Student: The target is a SpoIIAA-like protein from Thiomicrorhabdus: MGFTLHRDDENNLLHAHYEKETSYQDRIDLLDQLIEVLKIQPMMNVLINVSEAESHMSDDEQLEYGKRLARHAHYFLRNKTAIVKKHHNPHPFILVSAYAEGLDSIVEFSKVTEALAWINGEIS

The starting binder is a nanobody: QVQLQESGGGLVQAGGSLRLSCAASGSDSIIEHMGWYRQAPGKQREFVAISIGGSTGYAGSVKGRFTISRDNAKNTVYLQMNSLEPEDTAVYYCNVRDRPRRYWGQGTQVTVSA

Modelled complex:
Amino acid sequence: MGFTLHRDDENNLLHAHYEKETSYQDRIDLLDQLIEVLKIQPMMNVLINVSEAESHMSDDEQLEYGKRLARHAHYFLRNKTAIVKKHHNPHPFILVSAYAEGLDSIVEFSKVTEALAWINGEIS
Amino acid sequence: QVQLQESGGGLVQAGGSLRLSCAASGSDSIIEHMGWYRQAPGKQREFVAISIGGSTGYAGSVKGRFTISRDNAKNTVYLQMNSLEPEDTAVYYCNVRDRPRRYWGQGTQVTVSA
């Protein structure tokens, strides 16, 4: 149900994976858990795999999520966040909100291997 | 590799308007992430506007005055700048992300006189 979060201290990486059925509350919970780790380890990178998720946020939910992300944007400025998805971005308001806060450190990929290469500085 | 060509900068009096263009070449696909940044003398480069697919976002200092738009067939992004103020004086840079890489233009000077 929802998501998994694995902390990989050896590679300085938080691995999150949304399961097929995810709720809006699951997305808020993951964001909050990421924030709690980043408060302590602000340089830890994040990989969020959303490729199996089938549910979407409504426009209103996207706006509320974006406001929450904006309030905590500074936790994401000193690291890299990769989102792995297999389809066109179904939540464009979230990414637009991130860019408006200077979070161009959030990047989308179609493959985990590409995301890891970017996180590890092997591609810009 | 993607190359970016900005145009449309220049000198304008306060209250005036300019329209910037940026054409992206070297990609066979539509570039989803296209935007504008600016850098005033002695300041850090700052975000101005972004277009991601059909959605747009703006820095607070330009919201309501600037409008970003795009022509996907030409991989071209535009910035309509209205009600310009002297504080808008800067070099404006086009930026795109042609996943996963980020590309910058050479910049175009916008100067707003009092």

How does it sit?

Tutor: Numbering runs sequentially along each chain, with no antibody scheme. The binder's framework Phe47 and CDR2 residues Ile50 and Ile52 cover a target helix bearing Leu95, Val96, Tyr99 and Ala100. CDR3 lies along the target's Val107 to Phe109 strand, while binder Tyr37, Arg97 and Arg102 converge on target Asp104. All structures and outcomes here are computed, and none is measured.

Student: What does the first step, His33→Lys in CDR1, do?

Tutor: The histidine grazes target Leu95, Tyr99 and Glu108. Computed binding goes down, and the binder has no reliable placement. A positive charge near Glu108 looks attractive, but a flexible lysine may fit less well than the ring.

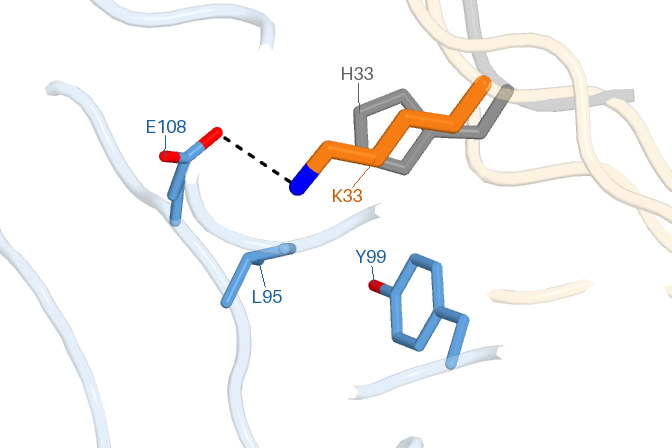
His33→Lys near target Leu95, Tyr99 and Glu108, with the old side chain gray, the new one orange and target residues blue. Here and below, any dashes link polar atoms that lie close in one sampled model; only those that persist from model to model count as bonds in the text.

Student: And Ile52→Pro/Arg97→Lys?

Tutor: Ile52 rests against target Leu95 and Val96; Arg97, in CDR3, hydrogen-bonds to the target's Asp104 backbone and contacts Val107. The pair is predicted to be damaging, leaving the pose uncertain. Proline could distort CDR2, though the two effects cannot be separated.

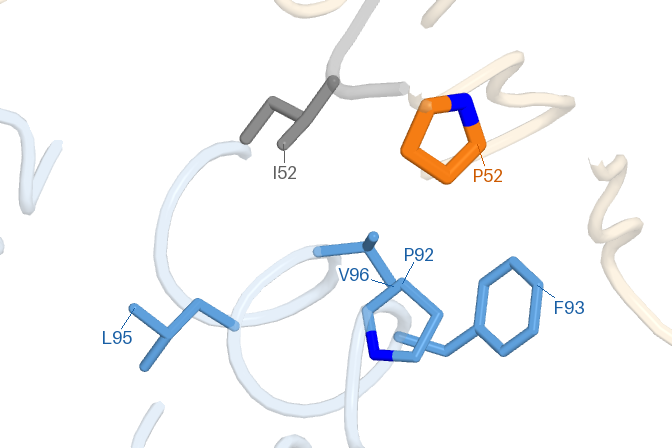
Ile52→Pro beside target Pro92, Phe93, Leu95 and Val96.

Student: What about His33→Leu/Arg101→Trp?

Tutor: His33 has the same light contacts, and Arg101 in CDR3 skims target Ile123 and Ser124. The modelled interface deteriorates. With no dependable pose, contacts cannot show which substitution is responsible.

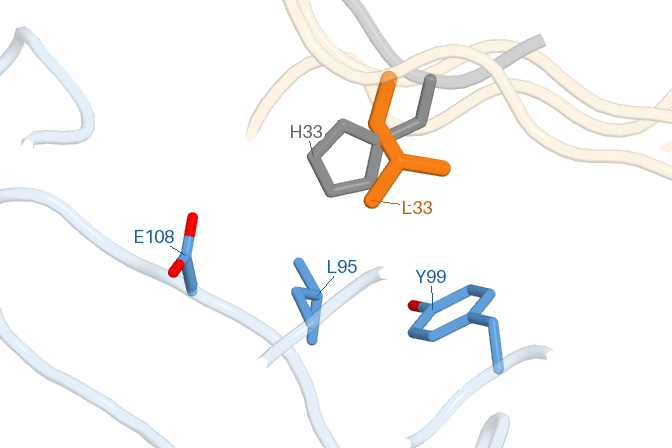
His33→Leu beside target Leu95, Tyr99 and Glu108.

Student: Next is Ile31→Asp/Gly53→Leu, in CDR1 and CDR2.

Tutor: Neither original residue holds a steady contact. Computed binding goes up, making this the current lead. Asp31 lightly meets target Lys85, His87, His88 and Asn89, and Leu53 leans on Asn89. Binder His33 gains a hydrogen bond to target Tyr99, although Arg97 and Arg102 lose some packing. An acid near lysine and added surface in CDR2 could both help.

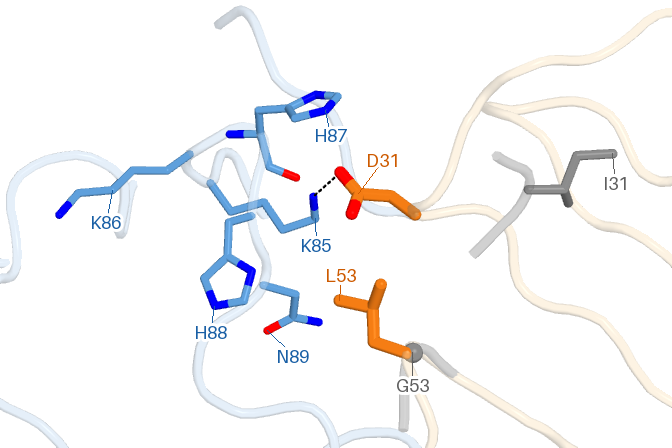
Ile31→Asp/Gly53→Leu near target Lys85, His87, His88 and Asn89, with the old binder laid onto the new pose.

Student: How does that lead take His33→Ile?

Tutor: His33 now hydrogen-bonds to target Tyr99 and Glu108. The modelled interface deteriorates sharply, and no trustworthy pose emerges. Isoleucine cannot make those bonds, and lysine's earlier result suggests that the ring's geometry matters as well as its polarity.

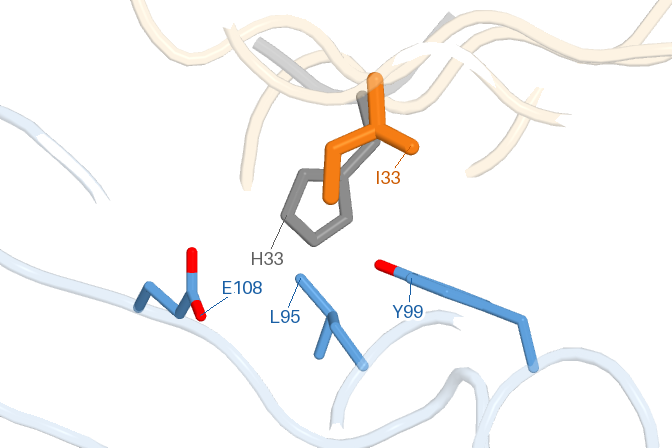
His33→Ile beside target Leu95, Tyr99 and Glu108.

Student: What happens with Arg99→Tyr in CDR3?

Tutor: The arginine lies against target Glu108 and Phe109 and bonds to the Glu108 backbone, but sits near the like charge of Lys85. The substitution is predicted to be very damaging. The binder's position becomes uncertain; perhaps a rigid ring cannot fit beside this strand.

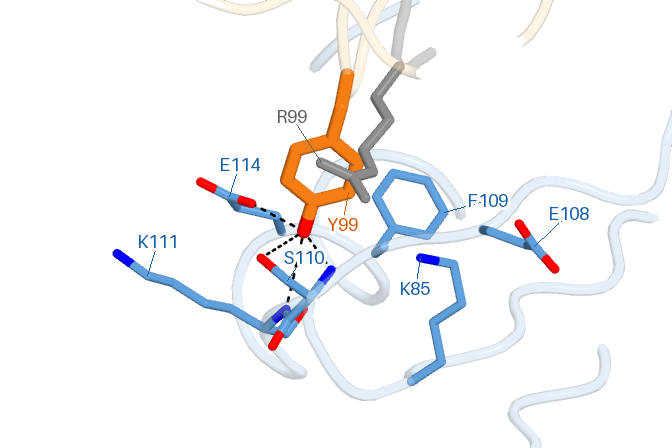
Arg99→Tyr near target Lys85, Glu108, Phe109 and Ser110.

Student: And Ile50→Thr in CDR2?

Tutor: Ile50 sits against target Val96 and Tyr99. Computed binding goes down steeply. Threonine keeps both neighbours, and binder Arg97 even gains a hydrogen bond to Tyr99, so the contacts do not explain the drop. A smaller, polar side chain may cover this hydrophobic spot poorly.

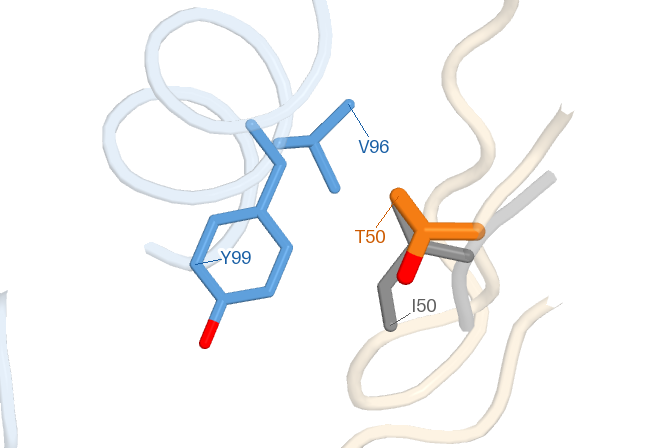
Ile50→Thr against target Val96 and Tyr99.

Student: What about Arg99→Gly?

Tutor: Again the arginine starts against target Glu108 and Phe109, close to Lys85. The modelled interface improves, and the current lead takes on Gly99. Glycine only brushes target Val107 and Glu108, while binder Pro100 gains contact with Val107. Charge relief may contribute, but tyrosine also removed the charge, so small size or backbone freedom probably matters.

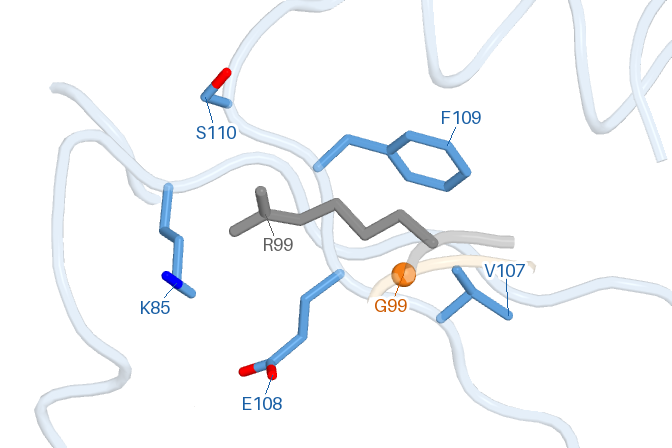
Arg99→Gly near target Lys85, Val107, Glu108 and Phe109.

Student: Then Ile52→Asp?

Tutor: Ile52 nestles among target Pro92, Leu95, Val96 and Tyr99. This is predicted to be severely damaging, with no settled pose. Burying a carboxylate among largely nonpolar groups would cost it its water without adequate compensation.

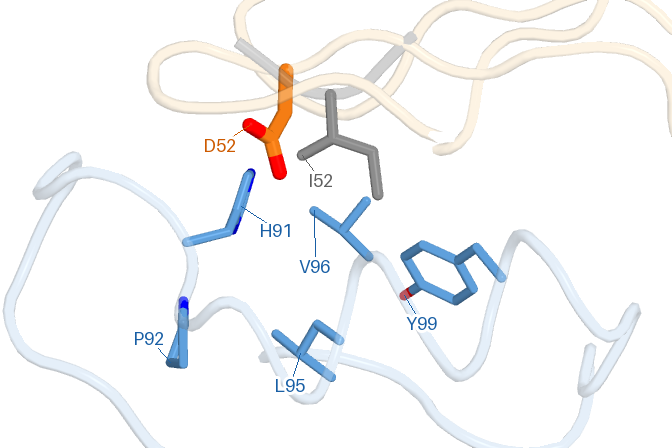
Ile52→Asp among target Pro92, Leu95, Val96 and Tyr99.

Student: How about Ser55→Trp/Arg102→Asn?

Tutor: Ser55, in CDR2, touches target Pro92 and Phe93, and Arg102, in CDR3, forms a salt bridge with Asp104. The pair is predicted to be tolerated, with about the same result, so the lead stays. Trp55 additionally reaches target Asp59, Asn102 has no lasting contact, and binder Pro100 loses target Ser124. A gain and a loss may cancel, or both may matter little.

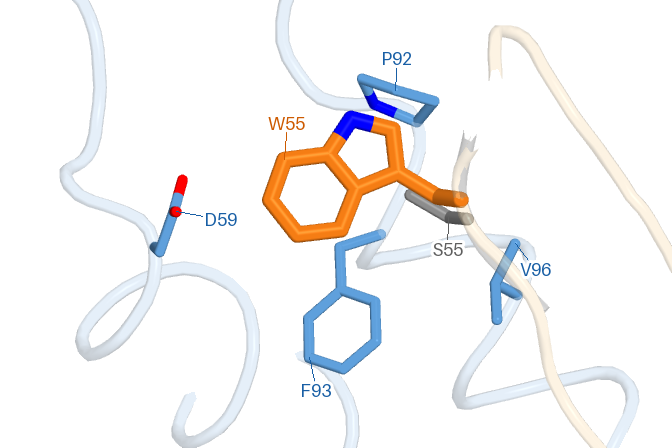
Ser55→Trp near target Asp59, Pro92, Phe93 and Val96.

Student: What does Ile52→Lys give?

Tutor: It replaces the isoleucine seated among target Pro92, Leu95, Val96 and Tyr99. Computed binding goes down a long way. Lysine retains only Pro92, and binder His33 loses its hydrogen bonds to target Tyr99 and Glu108. This patch seems to reject either charge, and disturbing it appears to affect CDR1 too.

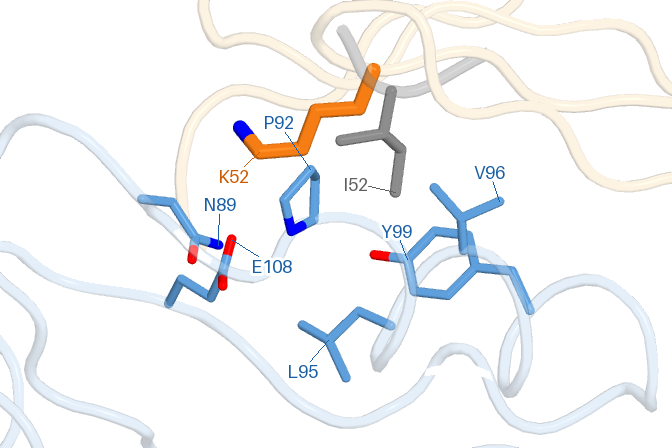
Ile52→Lys near target Pro92, Leu95, Val96, Tyr99 and Glu108.

Student: And His33→Leu/Ser55→Tyr?

Tutor: His33 bonds to target Tyr99 and Glu108, while Ser55 meets Pro92 and Phe93. The modelled interface deteriorates. Leu33 touches Tyr99 without hydrogen bonding. Tyr55 bonds to target Asp59 and contacts Pro92, Phe93 and Val96, yet binder Ile52 loses Leu95, Val96 and Tyr99. Earlier steps make the missing histidine a suspect, though tyrosine could also displace CDR2.

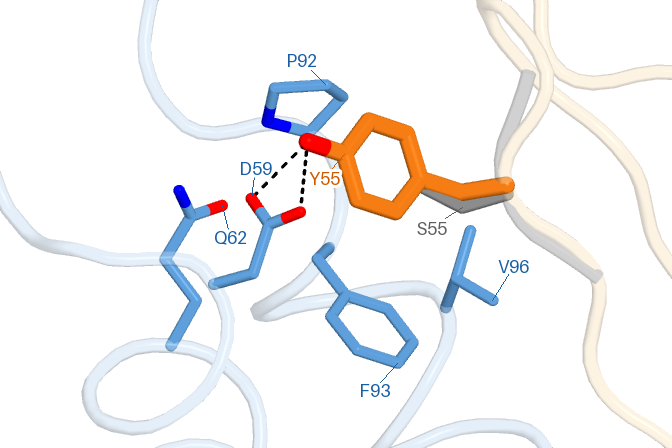
Ser55→Tyr near target Asp59, Pro92, Phe93 and Val96.

Student: What about Pro100→Gly in CDR3?

Tutor: The proline fits against target Val107, Phe109, Trp118 and Ser124. The substitution is predicted to be damaging. Glycine keeps only faint contact there, although binder Arg97 picks up Val107. Proline probably supplies both nonpolar surface and stiffness next to the binder's Gly99.

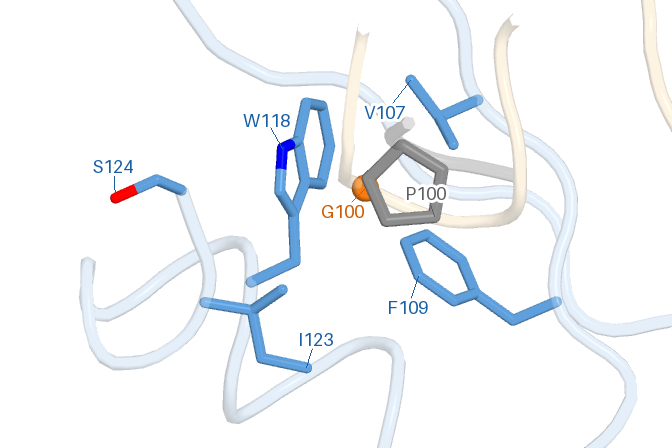
Pro100→Gly near target Val107, Phe109, Trp118 and Ser124.

Student: And Ile52→Thr?

Tutor: Ile52 again starts among target Pro92, Leu95, Val96 and Tyr99. The modelled interface deteriorates greatly, and the binder shifts. Thr52 just grazes Pro92. Binder His33 and Phe47 lose interactions with target Tyr99, and Tyr37 loses its bond to Asp104, despite new packing elsewhere. Branching alone seems insufficient without isoleucine's hydrophobic bulk.

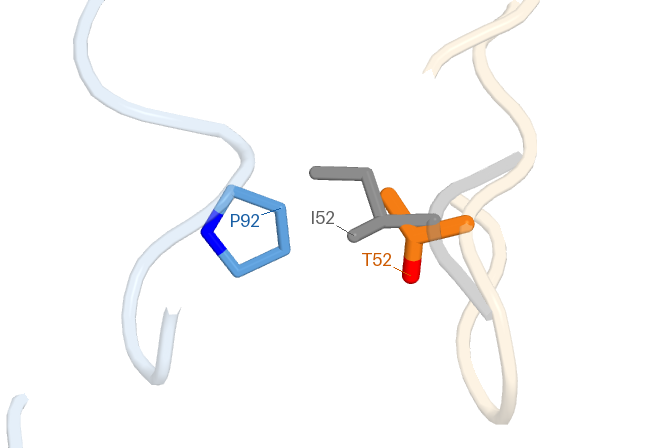
Ile52→Thr near target Pro92, with the old binder laid onto the new pose.

Student: What comes of Asp31→Ile/Ser55→Gly?

Tutor: Asp31 lightly touches target His88, and Ser55 lies against Pro92 and Phe93. Computed binding goes down markedly. Neither replacement holds a steady contact. Losing the acid, stripping the side chain from position 55, or loosening CDR2 could each contribute.

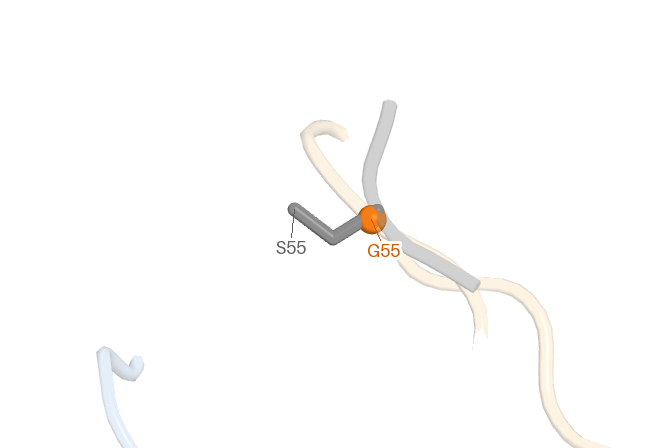
Ser55→Gly, with the old binder laid onto the new pose and no target residue close enough to draw.

Student: How does Ser55→Ala/Arg97→Lys fare?

Tutor: Ser55 contacts target Pro92 and Phe93; Arg97 hydrogen-bonds to Tyr99 and the backbone of Asp104 and Ile106. The pair is predicted to be advantageous and joins the current lead. Ala55 adds target Val96, while Lys97 keeps the backbone bonds but not the one to Tyr99. A methyl plausibly suits that nonpolar surface, though neither substitution can claim the gain alone. Lys97 also appeared alongside Pro52, which makes proline the likelier problem there.

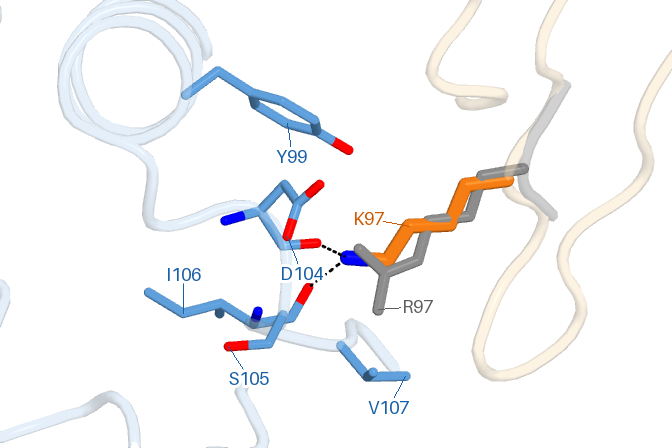
Arg97→Lys near target Tyr99, Asp104 and Ile106.

Student: And Lys97→Leu?

Tutor: The lysine bonds to the backbone of target Asp104 and Ile106. The modelled interface deteriorates. Leucine merely skims target Tyr99; binder His33 and Ile52 lose packing against that tyrosine, and Phe47 loses target Ala100. The backbone carbonyls apparently need a donor, which arginine and lysine both offer.

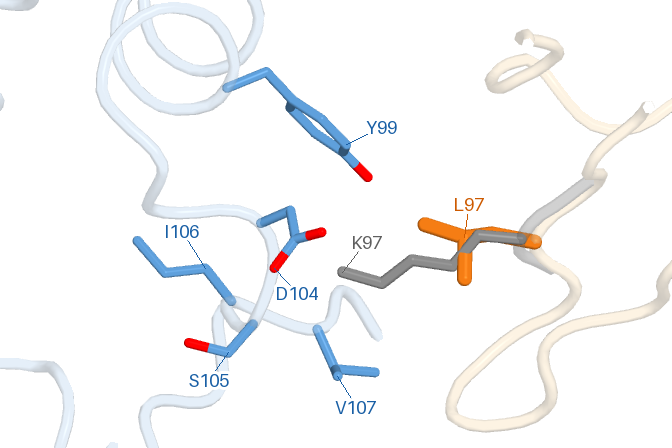
Lys97→Leu near target Tyr99, Asp104 and Ile106.

Student: What about Gly54→Arg in CDR2?

Tutor: The glycine has no consistent target contact. Computed binding goes up, and this becomes the current lead. Arg54 forms a salt bridge with target Asp59 and lies along Pro92 and Phe93. Its long chain probably covers nonpolar surface while delivering the charge to an acid beyond.

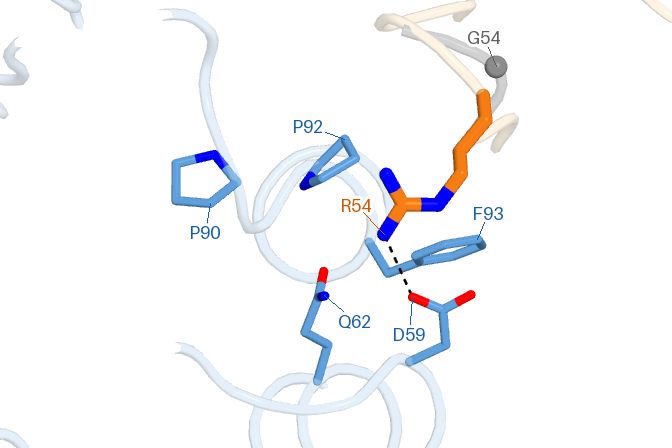
Gly54→Arg near target Asp59, Pro92 and Phe93.

Student: Which design is best overall?

Tutor: That one, carrying Ile31→Asp/Gly53→Leu/Gly54→Arg/Ser55→Ala/Arg97→Lys/Arg99→Gly. Its predicted binding is far better than the start's, and the interface is modelled with confidence. Its sequence is: QVQLQESGGGLVQAGGSLRLSCAASGSDSIDEHMGWYRQAPGKQREFVAISILRATGYAGSVKGRFTISRDNAKNTVYLQMNSLEPEDTAVYYCNVKDGPRRYWGQGTQVTVSA

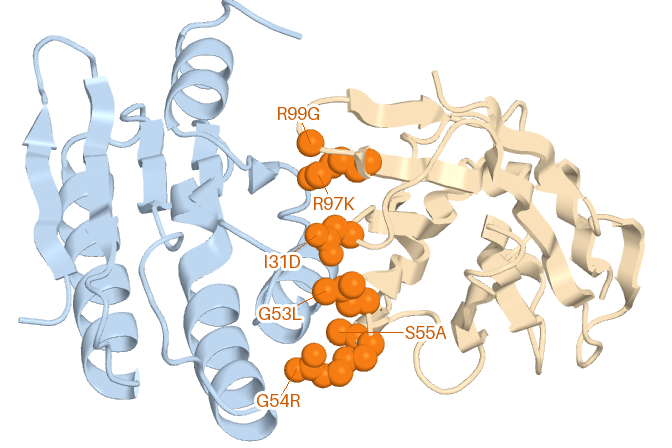
The whole final complex, with the target pale blue, the binder pale orange and side chains that differ from the start as orange spheres.

Student: So what does this target want from a binder?

Tutor: The predictions favor a hydrophobic core with well-placed polar partners around it. Binder Ile50 and Ile52, with Phe47 alongside, cover the target surface from Pro92 to Ala100, and Pro100 rests against target Val107, Phe109 and Trp118. Binder His33 bonds to target Tyr99 and Glu108, and a basic donor at 97 meets the Asp104 and Ile106 backbone.

At the rim, they favor Arg54 reaching target Asp59, and glycine at binder position 99. Asp31, which ends up in a salt bridge with target Lys85, is supported together with Leu53, and Ala55 together with Lys97. Binder Tyr37 and Arg102 bond to target Asp104, though Arg102 may be dispensable.

They argue against threonine at binder position 50 or 52, charge at 52, replacing His33, tyrosine at 99, glycine at 100 and leucine at 97. Extra contacts at the rim seem worthwhile only while the core stays seated.